Shaping an antibody interface against a Bacteroidota endonuclease

The target is a putative endonuclease from Bacteroidota, or possibly one domain of it. The site of interest combines a helix near the N-terminus, a beta strand, and neighboring loops and helices.

Target sequence: MTKLTWKLLLFLTMERGGYIYILTNVNRSVLYIGVTSDLVFRLIEHREKVHSQSFTAKYNAIICVYYETFTDIVAAIEREKEIKKWRREKKEQLINTVNPSWKDFWNEVKEW

The binder is an antibody Fv, numbered sequentially along each chain.

Starting sequences: VH: EVQLVQSGAEVKKPGASVKVSCKASGYTFTNYPIHWVRQAPGQGLEWIGGIIPLYGAAKYRQKFQGRVTMTADTSTSTVYMELSSLRSEDTAVYYCARYVFRRVLSRISLVFDVWGQGTLVTVSS VL: DVQVTQSPSSLSASVGDRVTITCRSSQSIDDPEDGNSLSWYLHKPGKAPQLLIYEASNRASGVPDRFSGSGSGTDFTLTISSLQPEDFATYYCMQFNLESATFGQGTKVEIK

Predicted complex (target, then binder):
């Protein structure tokens, strides 16, 4: 029986809570801030345009350029509300700090 | 409201043990690790260790390894810190704190967002 | 072992003053794999410590705008732009990673 490490157990605990994420479209004309308890499922919904009249469907905002994990959904909701109040320049600064190339993280997230 | 409520003050003799409790309320207990921090008179804050209640797994600062034990009771949403072989230097206020993290890709941010009220432990002859 | 050094150890200031506290860590927070982060806490006698700043520059919920944090790598600063009567306290920076936490020795801010 494999003994789990402290670091691994911390990561497993992190994935029980919630996420915030930022979507953009190809030309970066819009930024969408979202919150979810299941990032994989939510990004699938956005990419398949399940909510066809939504803001993200209208602007084809499916590129996930940023995300954060939280230990519960309430913390994620508070973070989402904070970021939504920011001017675009501050949101871009946040993205650029950790993702300066604005890579689409869907390719990593889908393997979860 | 998120709260951590600790047990009352203790007076102990050198060589004894003390067990301090920290009862959590207002959130999902098993989603958050709890850490312990102390402050001796005239000193700064010193980290002791932490516990992940969901798994009962603990990590201790090496200075305390072998003298400290942390446990969790999920049925009462309570963590315990036991410190043995007490010395006068262990006189301090002991705090429990809720550990919160965020992960952005590989970057992890770690903070203590909610703290217990503190428990004074006095070790004297 | 991570070493965290604050400067100054104490200072005297008047209401309305601008106060600057520095923190230097022996280990850079730019290494993302180890989960290193820097935060600032306020501590008043007889009260529990209170989170002010996380990830070097983000204010915690409910923290007034006069508190700001900056810095990267190993050097960090907490600034109080206009000191208020309730701000006389001891301030701690903390470096935390997945394995351990280390507090600075504290900076006591006293009324002049």
């Amino acid at each position: 029986m494999t003994k789990l490490t402290w670091k691994l157990l911390l990561f497993l605990t992190m994935e029980r809570g919630g996420y915030i994420y930022i979507l953009t479209n190809v030309n970066r004309s819009v930024l969408y801030i979202g919150v979810t308890s299941d990032l994989v499922f939510r990004l699938i919904e956005h990419r398949e345009k399940v909510h066809s009249q939504s803001f993200t469907a209208k602007y084809n905002a499916i590129i996930c350029v940023y995300y954060e994990t939280f230990t519960d959904i309430v913390a994620a909701i508070e973070r989402e509300k904070e970021i939504k109040k920011w001017r675009r320049e501050k949101k871009e600064q946040l993205i650029n700090t950790v993702n300066p190339s604005w890579k689409d993280f869907w390719n990593e997230v889908k393997e979860w | 409201e998120v709260q951590l409520v600790q047990s009352g003050a203790e007076v102990k003799k050198p060589g004894a043990s003390v067990k301090v409790s920290c009862k959590a309320s207002g959130y999902t207990f098993t989603n958050y690790p709890i850490h312990w921090v102390r402050q001796a008179p005239g000193q700064g804050l010193e980290w002791i260790g932490g516990i992940i209640p969901l798994y009962g797994a603990a990590k201790y600062r090496q200075k305390f390894q072998g003298r400290v034990t942390m446990t969790a009771d999920t049925s009462t949403s309570t963590v315990y810190m036991e410190l043995s072989s007490l010395r006068s230097e262990d006189t301090a206020v002991y705090y429990c704190a809720r550990y919160v993290f965020r992960r952005v890709l590989s970057r992890i941010s770690l903070v203590f967002d909610v703290w217990g009220q503190g428990t004074l432990v006095t070790v004297s002859s | 072992d991570v070493q965290v050094t604050q400067s100054p150890s104490s200072l005297s200031a008047s209401v309305g003053d601008r106060v600057t506290i520095t923190c230097r860590s022996s280990q850079s927070i730019d290494d993302p794999e180890d989960g290193n982060s820097l935060s600032w806490y306020l501590h008043k006698p007889g009260k529990a410590p209170q989170l002010l700043i996380y990830e070097a520059s983000n204010r915690a919920s409910g923290v007034p705008d006069r508190f700001s944090g900056s810095g990267s790598g190993t050097d960090f600063t907490l600034t109080i732009s206009s000191l208020q009567p309730e701000d006389f306290a001891t301030y701690y920076c903390m470096q935390f990673n997945l394995e351990s936490a280390t507090f600075g020795q504290g900076t006591k801010v006293e009324i002049k």

All structures and effects described here are computed rather than measured, resting on how a prediction rates each interface. Each variant is built on the best design so far, called the parent, and compared with it.

We begin with heavy-chain I52F in CDR-H2. The starting antibody has no reliable placement on the target, so the isoleucine has no contacts to assign. The predicted consequence is greatly strengthened binding. The phenylalanine rests against W6, L9, L10 and T13 of the target helix, and its larger ring probably covers this mostly nonpolar face better than isoleucine can. This variant becomes the parent.

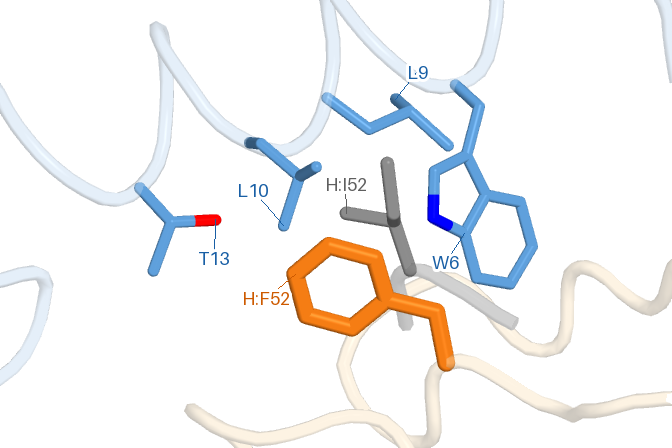
Heavy-chain I52F, with the old side chain in gray, the new one in orange, and target W6, L9, L10 and T13 in blue. Only one of the repeated predictions is pictured each time, with dashes for its possible hydrogen bonds; the description keeps to bonds found in a majority of the models.

Next is heavy-chain L54Y/R103L. In the parent, L54 of CDR-H2 grazes target T13 and R16, while R103 of CDR-H3 lies against target F11 and M14 and shares a backbone hydrogen bond with target T69. Relative to the parent, the pair makes the modelled interaction stronger. The tyrosine leans on target R16, and the new leucine keeps the arginine's contacts while also packing against target T69. Leucine plausibly suits this oily patch better than a charged residue, though this variant alone cannot apportion the credit. Both mutations are carried forward.

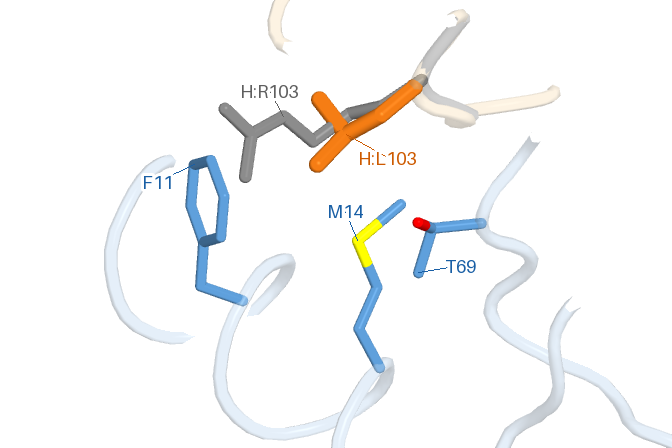
Heavy-chain R103L beside target F11, M14 and T69.

Heavy-chain R107M replaces a CDR-H3 arginine that has no persistent contact with the target. This mutation seems inconsequential for predicted binding. The methionine reaches target V98 and light-chain E99 meets target K3, but heavy-chain F101 loses touch with target T71. These shifts may cancel or simply matter little. The parent is retained.

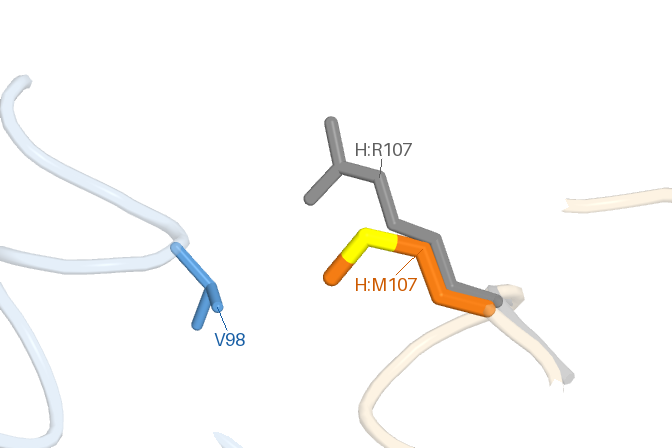
Heavy-chain R107M with target V98.

Heavy-chain Y55H alters a CDR-H2 tyrosine that lies against target L9 and hydrogen bonds to that residue's backbone, as well as to target T13 and R16. The computed binding outcome, set against the parent, is a large loss. The antibody can no longer be placed reliably. Histidine is also aromatic and polar, but it is probably too short to reach the partners of the tyrosine hydroxyl. Tyrosine stays.

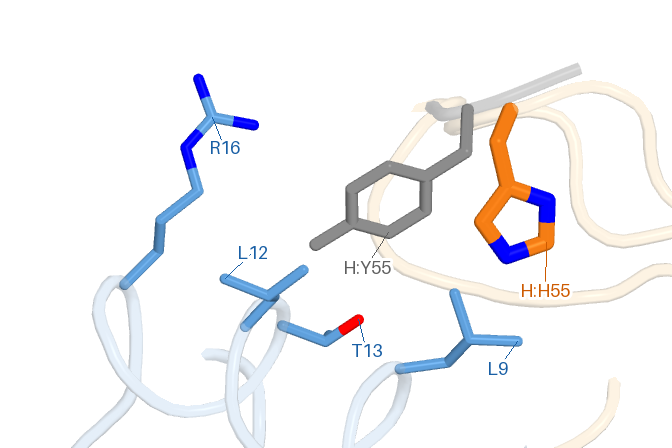
Heavy-chain Y55H near target L9, L12, T13 and R16.

Heavy-chain Y32T/L103W changes two loops. Y32 in CDR-H1 touches and hydrogen bonds to target D72, while L103 sits against target F11, M14 and T69. The expected consequence is severely weakened binding. No dependable complex emerges. Threonine may fall short of the aspartate, or tryptophan may crowd the space that leucine fills, but the two effects cannot be separated. Neither mutation is kept.

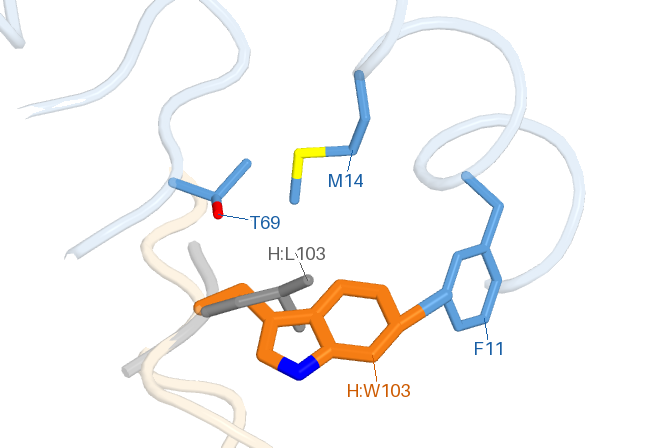
Heavy-chain L103W with target F11, M14 and T69.

Heavy-chain R107K returns to the arginine without a steady partner, this time conserving its charge. Relative to the parent, it makes the predicted interaction neither stronger nor weaker. Lysine finds no lasting contact either. Together with the methionine result, this suggests that the side chain here contributes little, and the parent stands.

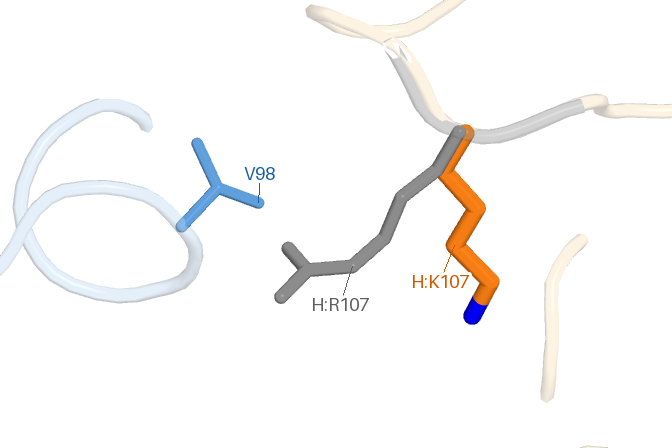
Heavy-chain R107K with target V98.

Heavy-chain Y54L restores the original leucine in place of the tyrosine that leans on target R16. In the prediction, this reversal appears to be of little consequence for binding. Leucine also contacts target R16, while heavy-chain F101 slips away from target T71. The parent is unchanged, but notice that this variant separates the earlier pair: since the tyrosine is dispensable, heavy-chain R103L most likely supplies that gain.

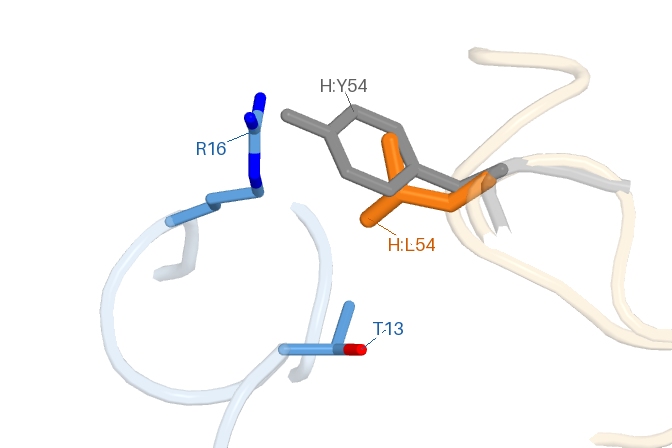
Heavy-chain Y54L beside target T13 and R16.

Now consider heavy-chain L105P in CDR-H3. The leucine nestles among target Y66, Y67, V98 and F105, and its backbone hydrogen bonds to that of target Y67. Compared with the parent, the modelled binding outcome is a heavy loss. Proline still touches target Y67, V98 and F105, but gives up Y66 and the backbone bond. Heavy-chain V104 also leaves target Y66 and V98, and heavy-chain T28 loses its hydrogen bond to target D72, although the heavy-chain L103 backbone gains one to target T69. Proline lacks an amide hydrogen and restricts the backbone, so it likely disturbs pairing with the target strand. It is not adopted.

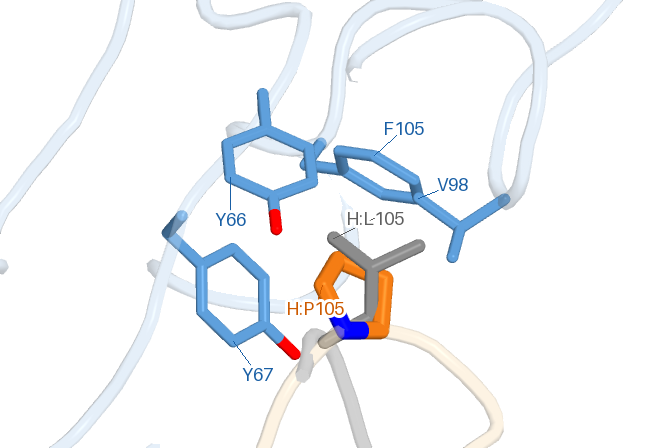
Heavy-chain L105P among target Y66, Y67, V98 and F105.

Heavy-chain Y32N/A57Y replaces the tyrosine bonded to target D72 and a CDR-H2 alanine that only brushes target W6 and L9. The computed consequence is weakened binding. The new tyrosine packs against target W6 and L9 and hydrogen bonds to the backbone of target L4. The asparagine touches target D72 without a hydrogen bond, and heavy-chain T28 and N31 add contacts to that aspartate. Meanwhile, heavy-chain Y55 loses its bond to the backbone of target L9. The lost hydrogen bonds may outweigh the additions, though neither mutation can be blamed alone. Both are dropped.

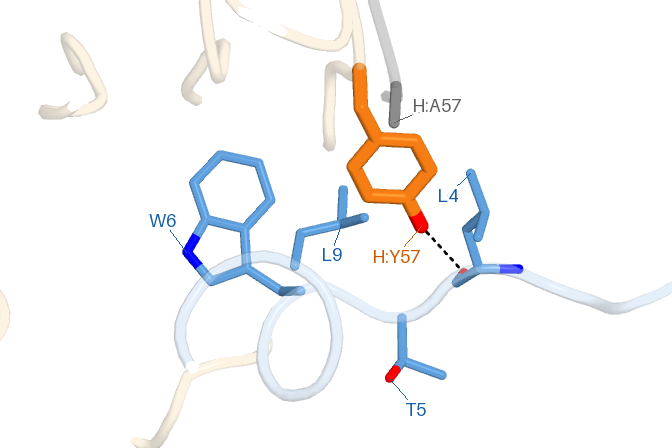
Heavy-chain A57Y near target L4, T5, W6 and L9.

Heavy-chain L105G removes the side chain lying among target Y66, Y67, V98 and F105. Placed in the parent, it seems highly unfavorable to predicted binding. The antibody has no trustworthy position on the target, probably because glycine both gives up nonpolar packing and loosens the loop. Leucine stays.

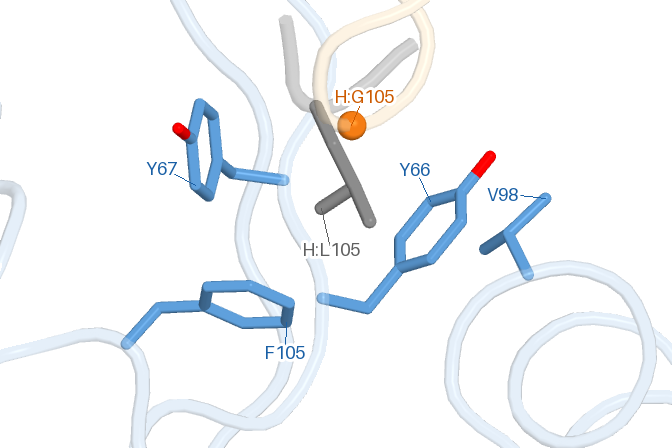
Heavy-chain L105G, overlaid on the parent's pose, with target Y66, Y67, V98 and F105.

Heavy-chain Y55N/F101A changes the tyrosine bonded to target L9, T13 and R16, along with a CDR-H3 phenylalanine that contacts target L10, F11, M14 and T71. Against the parent, the expected binding outcome is a large loss. The complex is too uncertain to read contacts from. Both mutations take rings away from the target helix, and either might be responsible. Since histidine at heavy-chain 55 already fares badly, we cannot infer the separate cost of F101A. The parent is kept.

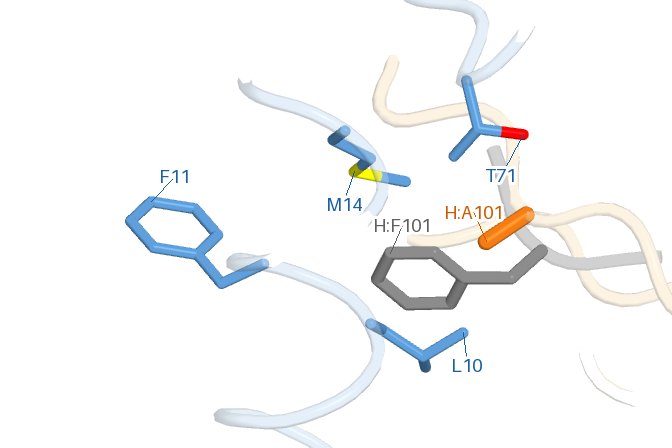
Heavy-chain F101A with target L10, F11, M14 and T71.

Heavy-chain L105Y puts a hydroxyl-bearing ring where leucine meets target Y66, Y67, V98 and F105. Relative to the parent, it makes the computed interaction much weaker. Tyrosine keeps the backbone bond and touches target Y67 and F105, but misses Y66 and V98, and heavy-chain F101 parts from target T71. The ring may be too long or too polar to settle as leucine does. The variant is set aside.

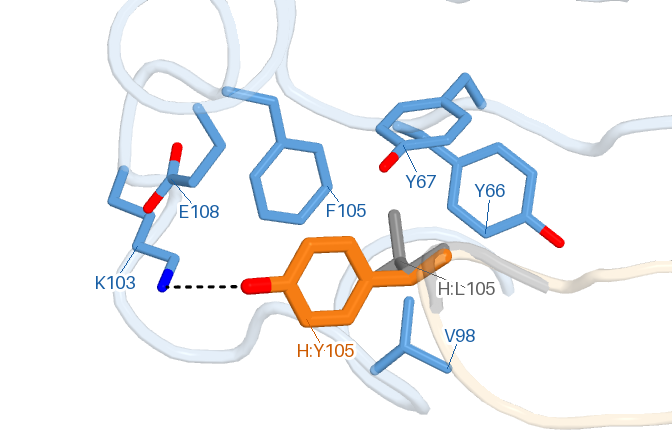
Heavy-chain L105Y among target Y66, Y67, V98, K103, F105 and E108.

Heavy-chain L105F replaces the same leucine, in the same cluster, with a ring that has no hydroxyl. In the model, this appears strongly unfavorable to binding. Phenylalanine retains all of leucine's partners and the backbone bond, and adds target N99, so the contacts do not explain the result. A poor fit for flat, bulky rings would be consistent with both aromatic variants, whereas polarity alone would not. The parent keeps leucine.

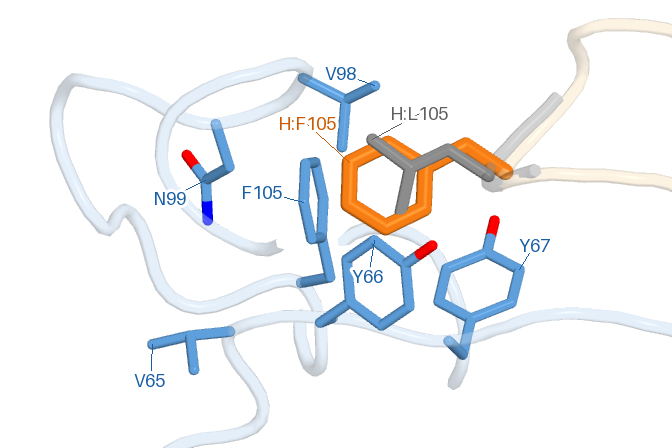
Heavy-chain L105F among target V65, Y66, Y67, V98, N99 and F105.

Heavy-chain L103R/L105G changes both leucines that pair with the target strand, one lying against target F11, M14 and T69, the other against target Y66, Y67, V98 and F105. The predicted binding outcome, with the parent as reference, is a large loss. Backbone bonds to target T69 and Y67 persist, and the glycine backbone gains another to Y67, but packing disappears at both positions. L105G is already very costly alone, so the arginine's share is unclear. Backbone pairing apparently cannot make up for missing side-chain packing, and neither mutation is kept.

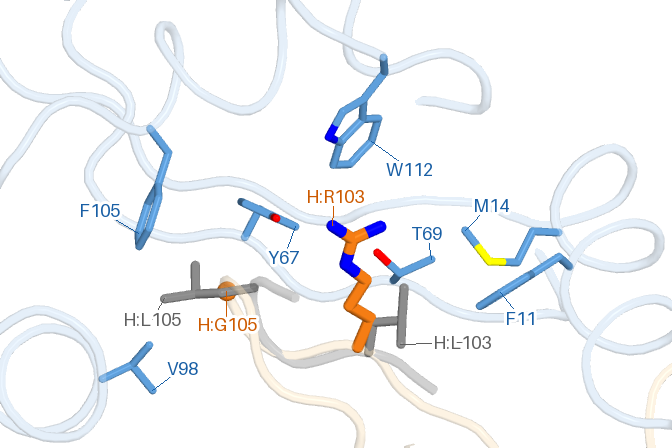
Heavy-chain L103R/L105G with target F11, M14, Y67, T69, V98, F105 and W112.

The best design overall is heavy-chain I52F/L54Y/R103L with the light chain unchanged, and it is predicted to bind far better than the start.

Final sequences: VH: EVQLVQSGAEVKKPGASVKVSCKASGYTFTNYPIHWVRQAPGQGLEWIGGIFPYYGAAKYRQKFQGRVTMTADTSTSTVYMELSSLRSEDTAVYYCARYVFRLVLSRISLVFDVWGQGTLVTVSS VL: DVQVTQSPSSLSASVGDRVTITCRSSQSIDDPEDGNSLSWYLHKPGKAPQLLIYEASNRASGVPDRFSGSGSGTDFTLTISSLQPEDFATYYCMQFNLESATFGQGTKVEIK

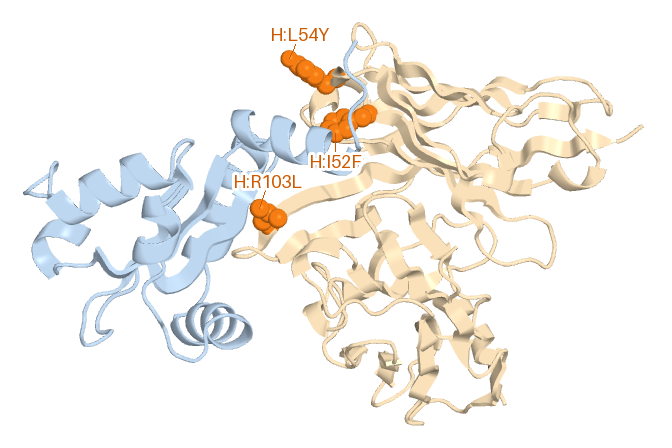
The whole final complex, with the target in pale blue, the binder in pale orange, and side chains that differ from the start as orange spheres.

For this target, the predictions favor a binder that covers the N-terminal helix while pairing CDR-H3 with the strand at target Y67 and T69. Along the helix, they favor phenylalanine at heavy-chain 52 for nonpolar packing and tyrosine at heavy-chain 55 for its hydrogen bonds. Along the strand, they favor leucine at heavy-chain 103 and 105, where each residue combines a backbone bond with hydrophobic contact. Heavy-chain F101 on the helix and heavy-chain Y32 at target D72 look worth keeping, although that evidence comes only from paired mutations.

Heavy-chain 54 accepts leucine or tyrosine, and heavy-chain 107 accepts arginine, lysine or methionine. The predictions argue against shortening heavy-chain Y55, returning arginine to heavy-chain 103, or replacing heavy-chain L105 with glycine, proline, tyrosine or phenylalanine.